# A nanobody against a Methanobacteriaceae endonuclease

The target is an endonuclease from Methanobacteriaceae, possibly a single domain of it: MKRREKNHDQILKIITDQLQREGYTVKCHEKHKIPKIQGFKPDLYAVKNFKDIIIEVTRDPNRFSQNMKKWRRFGFNNNGTRFWIVTTPDLKETIKLQLQVFNIPAEIYYCNGNKIKKIS

The starting binder is a 119-residue nanobody: QVQLVETGGGLVQPGGSLRLSCAASGFTFSNYNMGWARQVPGKGLEWVSRIGYNGLEVYQDSVKGRFTISRDNAKSTVYLQMNSLKPEDTAVYYCAKRLQGSKDGRALWGQGTQVTVSS

In silico complex, binder last:
Amino acid sequence: MKRREKNHDQILKIITDQLQREGYTVKCHEKHKIPKIQGFKPDLYAVKNFKDIIIEVTRDPNRFSQNMKKWRRFGFNNNGTRFWIVTTPDLKETIKLQLQVFNIPAEIYYCNGNKIKKIS
Amino acid sequence: QVQLVETGGGLVQPGGSLRLSCAASGFTFSNYNMGWARQVPGKGLEWVSRIGYNGLEVYQDSVKGRFTISRDNAKSTVYLQMNSLKPEDTAVYYCAKRLQGSKDGRALWGQGTQVTVSS
Repeated sequence: MKRREKNHDQILKIITDQLQREGYTVKCHEKHKIPKIQGFKPDLYAVKNFKDIIIEVTRDPNRFSQNMKKWRRFGFNNNGTRFWIVTTPDLKETIKLQLQVFNIPAEIYYCNGNKIKKIS
Repeated sequence: QVQLVETGGGLVQPGGSLRLSCAASGFTFSNYNMGWARQVPGKGLEWVSRIGYNGLEVYQDSVKGRFTISRDNAKSTVYLQMNSLKPEDTAVYYCAKRLQGSKDGRALWGQGTQVTVSS
């Protein structure tokens, strides 16, 4: 199993770099002051014109119960802001199942090389 | 029950200024993104500016540096300060609740206020 902290930070950088190339301003929880969304701070918040995205990175399906309340709050936010969960190819189906079982609306992406892709 | 009432429009010469206000009621104002869009004669509806629940401001490129959006949560009011007005800014300006990208489609609009920039 890969070390989670190293892979989490690498995924954050890949997302940030890709969205910035697409014209987004990206705020990172550890680097910027991100205002809370219904009591929780997301890993990233991205803004381009009227297109905002709440972004969470996960590498550990066993932490789902710890994330569930937060992710539900992000998925059902007041403004209808898009909510992304970004993971890795080996975890994407497990994460998808967890979100479906607990009715958490999110778009699921995975990191493939230096790019993120939406699950099909 | 949600009500958005725009005021502050009028006739102004090029280079002039106007301040638009949008009084909101019927919802918990501080929880929502608020914004301005405009209907330009001969063109479709276009967004102008948005201020997030979190205070983040977004501007259309053509108005950056000239327009300033702000909000006062205690008064449930969003403002648009428009400086250095140009004839192409002539439009009906609409206040919007939950002004989001293309996927939300749930923005609610006010009745609009006319801004005319003409010699």

The site on the target combines strand residues (Thr25, Lys27, Tyr45, Val47, Lys51, Asp52, Arg82) with loop residues (Pro35, Ile37, Asn49, Phe50, Asn78, Asn79, Gly80). All structures and binding outcomes here are computed from modelled interfaces, not measured. Numbering runs sequentially along each chain and follows no antibody scheme.

Every edit is to the binder, and each candidate is built on the best design so far, the current lead. Initially that is the starting nanobody, which has no reliable pose on the target, so we cannot say what its residues touch.

## CDR3 and the neighbouring loops

The first candidate changes arginine 98 to tyrosine and aspartate 104 to glycine, removing two charges from CDR3. The pair is predicted to harm binding. The pose stays uncertain, so no contact explains the loss.

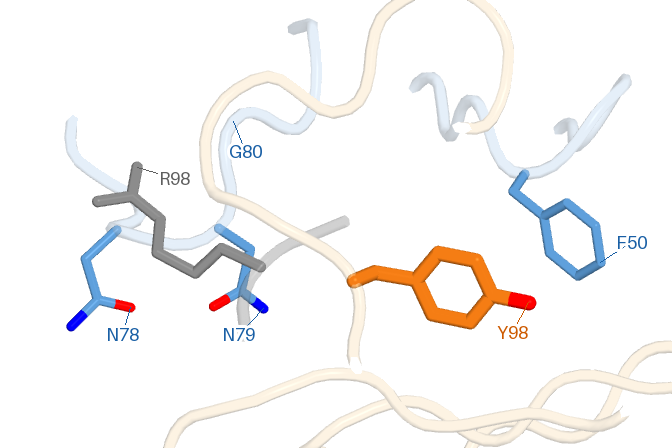
Arginine 98 to tyrosine, with the old side chain gray, the new one orange, and target Phe50, Asn78, Asn79 and Gly80 blue. Throughout, dashed lines are the polar contacts of just the one model drawn; a bond that most other predictions lack is treated as absent in the text.

Next, asparagine 31 to arginine in CDR1 accompanies arginine 50 to lysine in CDR2. Modelled binding deteriorates against the current lead, again without a settled pose.

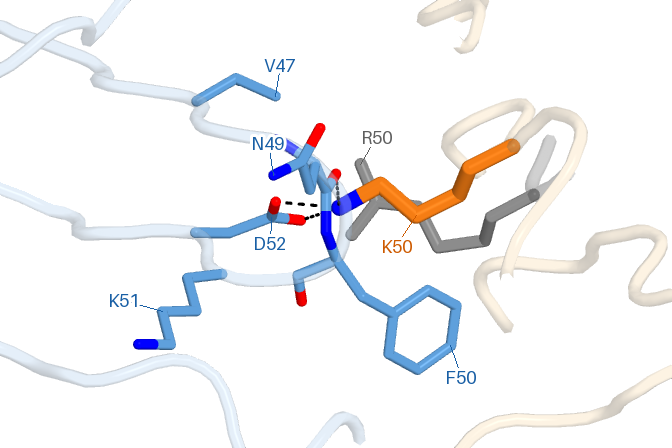
Arginine 50 to lysine, with target Val47, Asn49, Phe50 and Asp52.

Another candidate combines asparagine 33 to arginine in CDR1 with leucine 99 to isoleucine, glycine 101 to leucine and aspartate 104 to proline in CDR3. Its predicted hold is weaker. Losing a glycine and gaining a proline could restrict the loop, though there is no trustworthy interface to check this against.

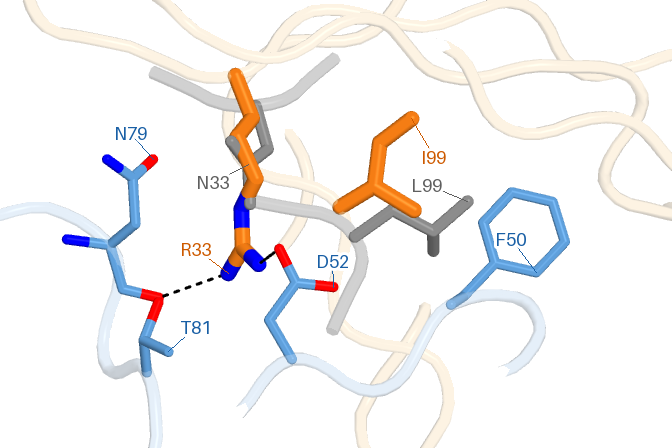
Asparagine 33 to arginine and leucine 99 to isoleucine, with target Phe50, Asp52 and Asn79.

All three loops change with tyrosine 32 to tryptophan, arginine 50 to tyrosine, leucine 56 to arginine and glutamine 100 to alanine. In computed binding this underperforms the current lead, and its placement remains unclear.

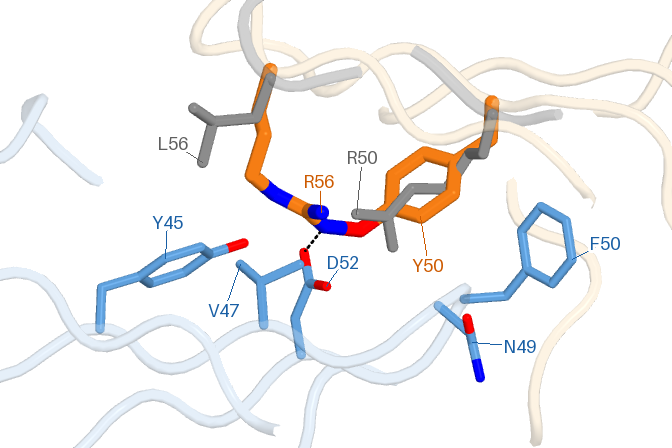
Leucine 56 to arginine and arginine 50 to tyrosine, with target Tyr45, Val47 and Asp52.

Arginine 98 to lysine and aspartate 104 to glutamate reshape two CDR3 side chains while keeping their charges. The predicted effect on binding is negligible. No definite pose emerges, and the current lead stays.

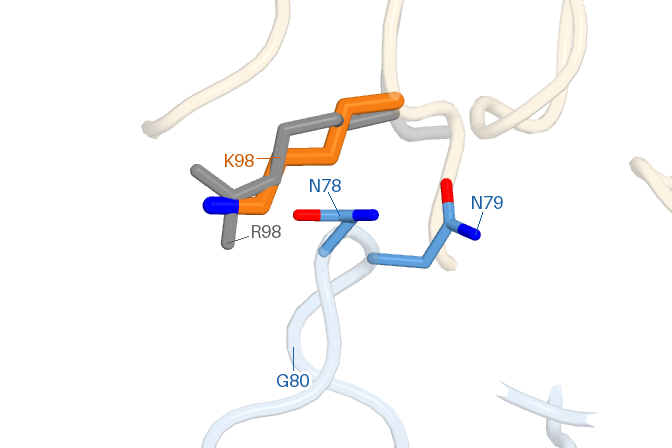
Arginine 98 to lysine, with target Asn78, Asn79 and Gly80.

## CDR2 and its partner loops

Tyrosine 32 to tryptophan now joins three CDR2 edits: arginine 50 to lysine, asparagine 54 to aspartate and tyrosine 59 to phenylalanine. Predicted binding declines. These are fairly conservative swaps, and without a dependable pose the cause is unknown.

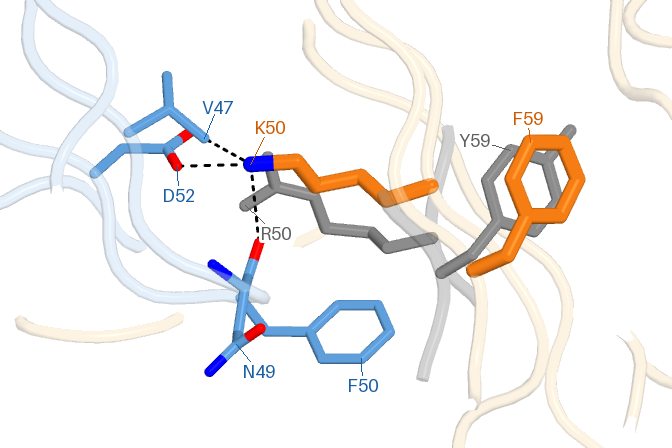
Arginine 50 to lysine and tyrosine 59 to phenylalanine, with target Val47, Asn49, Phe50 and Asp52.

The next candidate carries arginine 50 to threonine, tyrosine 53 to tryptophan, leucine 56 to lysine and arginine 98 to tyrosine. Its grip is expected to be weaker, and its contacts cannot be assigned.

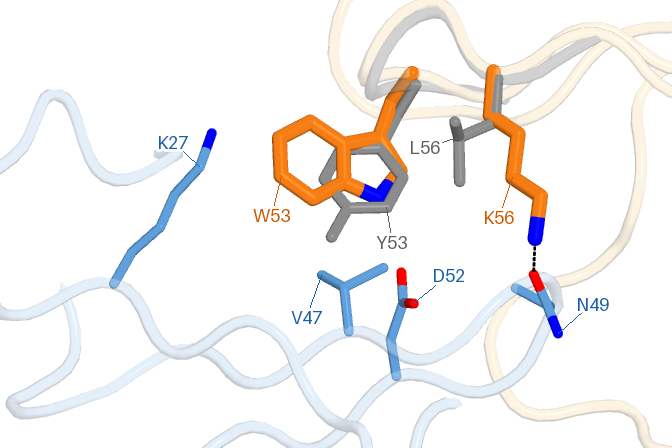
Tyrosine 53 to tryptophan and leucine 56 to lysine, the old binder laid onto the new pose, with target Lys27, Val47 and Asp52.

Asparagine 31 to serine comes with valine 58 to lysine, leucine 99 to valine and aspartate 104 to leucine. Modelled binding falls short of the current lead. The extra net positive charge brings no clear docking position.

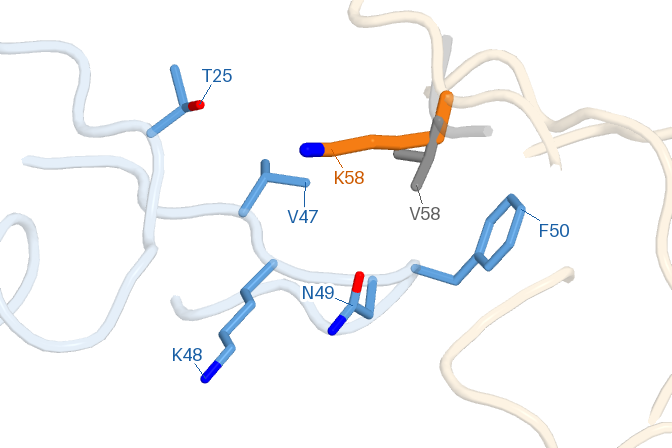
Valine 58 to lysine, with target Thr25, Val47 and Lys48.

Then come tyrosine 32 to threonine, leucine 56 to tryptophan, arginine 98 to asparagine and aspartate 104 to glutamine. The set is predicted to be detrimental, with the interface still unresolved.

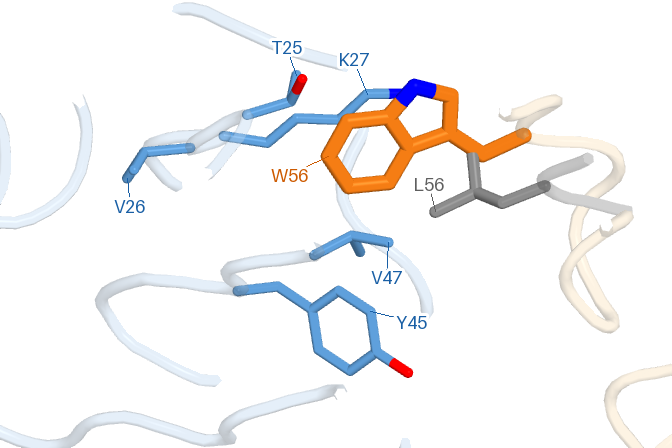
Leucine 56 to tryptophan, with target Thr25, Lys27, Tyr45 and Val47.

## CDR1, positions 31 to 33

Asparagine 31 to serine is paired with arginine 50 to tyrosine. Computed binding worsens, and the pose is undetermined. Every candidate replacing binder Arg50 has lost ground, which suggests the arginine is useful, although it is never edited alone.

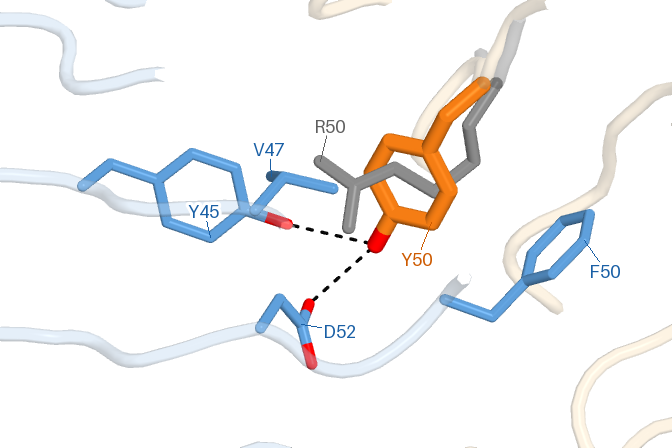
Arginine 50 to tyrosine, the old binder laid onto the new pose, with target Tyr45, Val47, Phe50 and Asp52.

Asparagine 33 to threonine and arginine 98 to phenylalanine put a branched residue in CDR1 and a ring in CDR3. The modelled hold is weaker, with no credible contacts to say why.

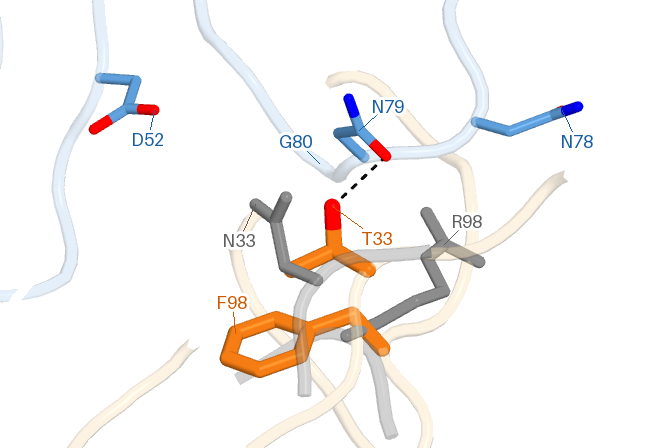
Asparagine 33 to threonine and arginine 98 to phenylalanine, with target Asp52, Asn78, Asn79 and Gly80.

Asparagine 31 to aspartate and asparagine 33 to threonine confine the changes to CDR1. This candidate trails the current lead in predicted binding and finds no firm placement.

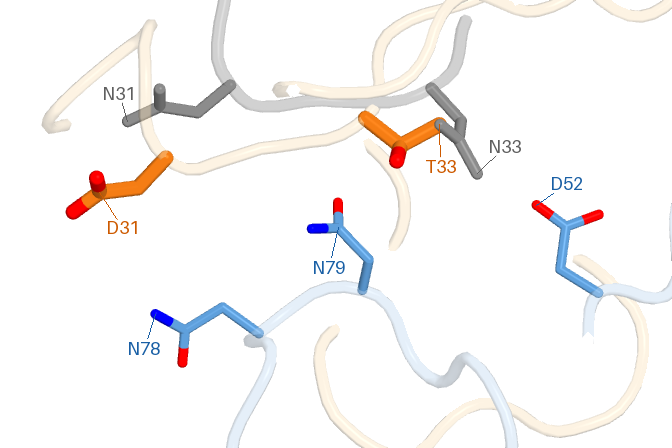
Asparagine 31 to aspartate and asparagine 33 to threonine, with target Asp52, Asn78 and Asn79.

Asparagine 31 to lysine and leucine 56 to aspartate introduce opposite charges in CDR1 and CDR2. Together they are expected to hurt binding. The pose is too uncertain to interpret.

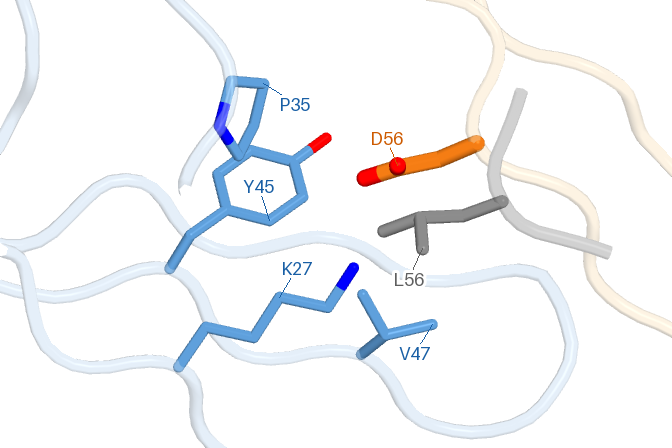
Leucine 56 to aspartate, with target Lys27, Pro35, Tyr45 and Val47.

Tyrosine 32 to threonine is paired with arginine 98 to lysine. Predicted binding improves greatly, and this becomes the current lead. There is now a pose to read: binder Lys98 lies against target Phe50 and hydrogen-bonds to the backbone of target Phe50 and Asn79, while binder Thr32 makes no consistent contact.

Lysine plausibly suits this spot because its hydrocarbon stem can cover a ring while its amine reaches backbone carbonyls. Yet the same lysine gave no predicted gain alongside Glu104, with Tyr32 still present, and Thr32 appeared in a losing set that included Asn98. Perhaps removing the bulky tyrosine lets the loops settle so that the lysine can engage, but the credit belongs to the pair.

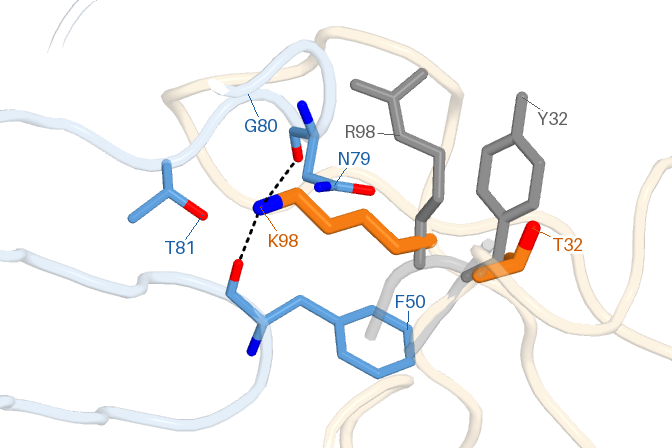
Arginine 98 to lysine and tyrosine 32 to threonine, the old binder laid onto the new pose, with target Phe50, Asn79 and Gly80.

## Target Phe50 and the adjoining strands

On this lead, a candidate changes alanine 96 to phenylalanine and glycine 105 to isoleucine. Binder Ala96 rests against target Phe50, and binder Gly105 grazes target Phe50 and Lys51. The predicted hold is far weaker, so neither edit is kept. The defined pose is lost, probably because one or both larger side chains crowd the space that receives the target's ring.

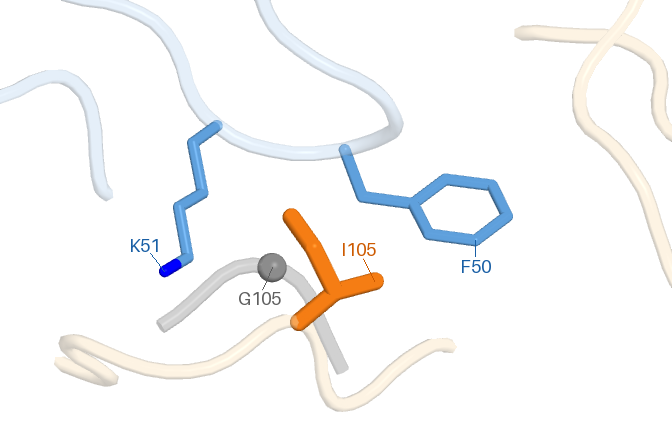
Glycine 105 to isoleucine, with target Phe50 and Lys51.

Next are asparagine 33 to histidine, asparagine 54 to histidine, leucine 99 to valine and aspartate 104 to glutamate. Of the outgoing binder residues, Asn33 contacts target Phe50, Asn54 contacts target Pro35, Leu99 has no regular partner, and Asp104 brushes target Lys51. In modelled binding the candidate outperforms the current lead, and all four edits are carried forward.

Binder His33 retains target Phe50 and adds packing and a hydrogen bond with target Asp52. Binder His54 retains target Pro35 and adds packing and a hydrogen bond with target Tyr45. Binder Val99 and Glu104 engage no more than their predecessors. The histidines, each offering a flat face and a polar edge, are therefore the likelier source of the gain, though no edit is isolated.

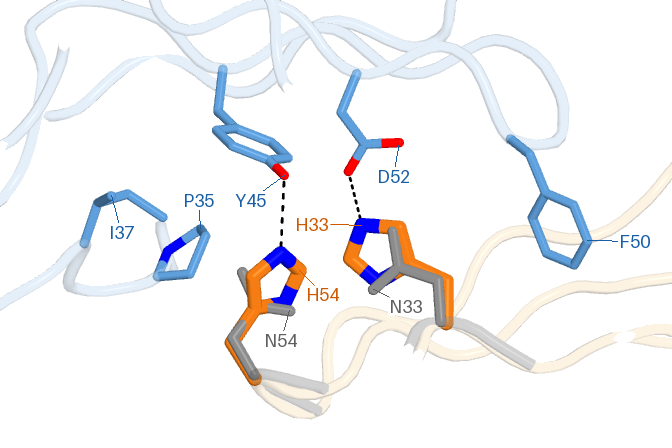
Asparagines 33 and 54 to histidine, with target Pro35, Tyr45, Phe50 and Asp52.

Lysine 97 to methionine and glycine 105 to methionine alter two CDR3 residues that only skim target Phe50, the glycine also skimming target Lys51. The pair is predicted to be very harmful and is dropped. Binder Met97 still hardly meets the ring, while binder Met105 presses against target Asn49, Phe50 and Lys51. Meanwhile binder Lys98 loses its hydrogen bond to the backbone of target Asn79. Bulk at 105 may shift the loop, buying packing at the cost of a polar anchor, although losing Lys97 could also matter.

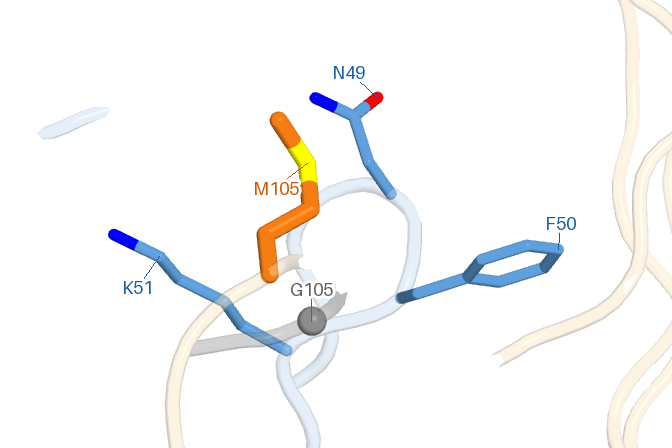
Glycine 105 to methionine, with target Asn49, Phe50 and Lys51.

## The interface as a whole

The best design overall is: QVQLVETGGGLVQPGGSLRLSCAASGFTFSNTHMGWARQVPGKGLEWVSRIGYHGLEVYQDSVKGRFTISRDNAKSTVYLQMNSLKPEDTAVYYCAKKVQGSKEGRALWGQGTQVTVSS

It carries Thr32, His33, His54, Lys98, Val99 and Glu104, has a confidently modelled interface, and is predicted to bind far better than the start.

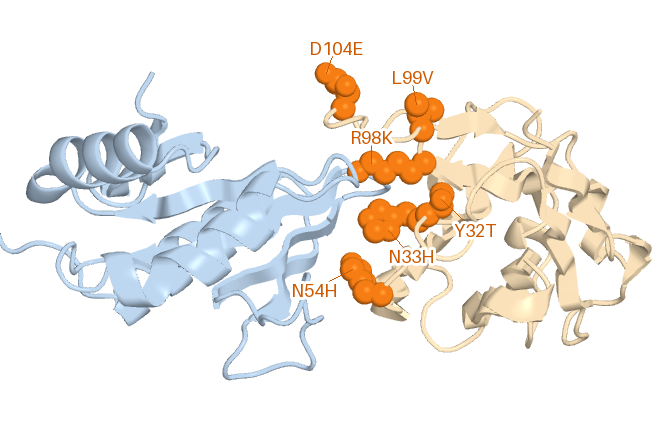
The final complex, with the target pale blue, the binder pale orange, and side chains that differ from the start as orange spheres.

The predictions favor a binder that encloses target Phe50, here using His33, framework Trp47, Arg50, Ala96, Lys98 and Ala107. Polar contacts surround that ring. Target Asp52 takes a hydrogen bond from binder His33 and a salt bridge from binder Arg50, which also bonds to the backbone of target Asn49. In this design, binder Lys98 bridges two target loops through the backbone of Phe50, Asn79 and Gly80.

Along the target's strands, the models favor a hydrogen-bonding ring at binder position 54 and aliphatic side chains beside it, with Leu56 on target Lys27 and Tyr45, and Val58 on target Thr25 and Val47. Binder Asn31, Tyr53, Gln100 and Lys103 complete the interface along the target's Asn78 to Arg82 stretch.

With the caution that every edit came in company, the predictions favor lysine at binder position 98 together with threonine at 32, histidines at 33 and 54, and arginine at 50. They argue against aromatic residues at 98 and, most strongly, against bulky side chains at 96 and 105, where target Phe50 appears to need room.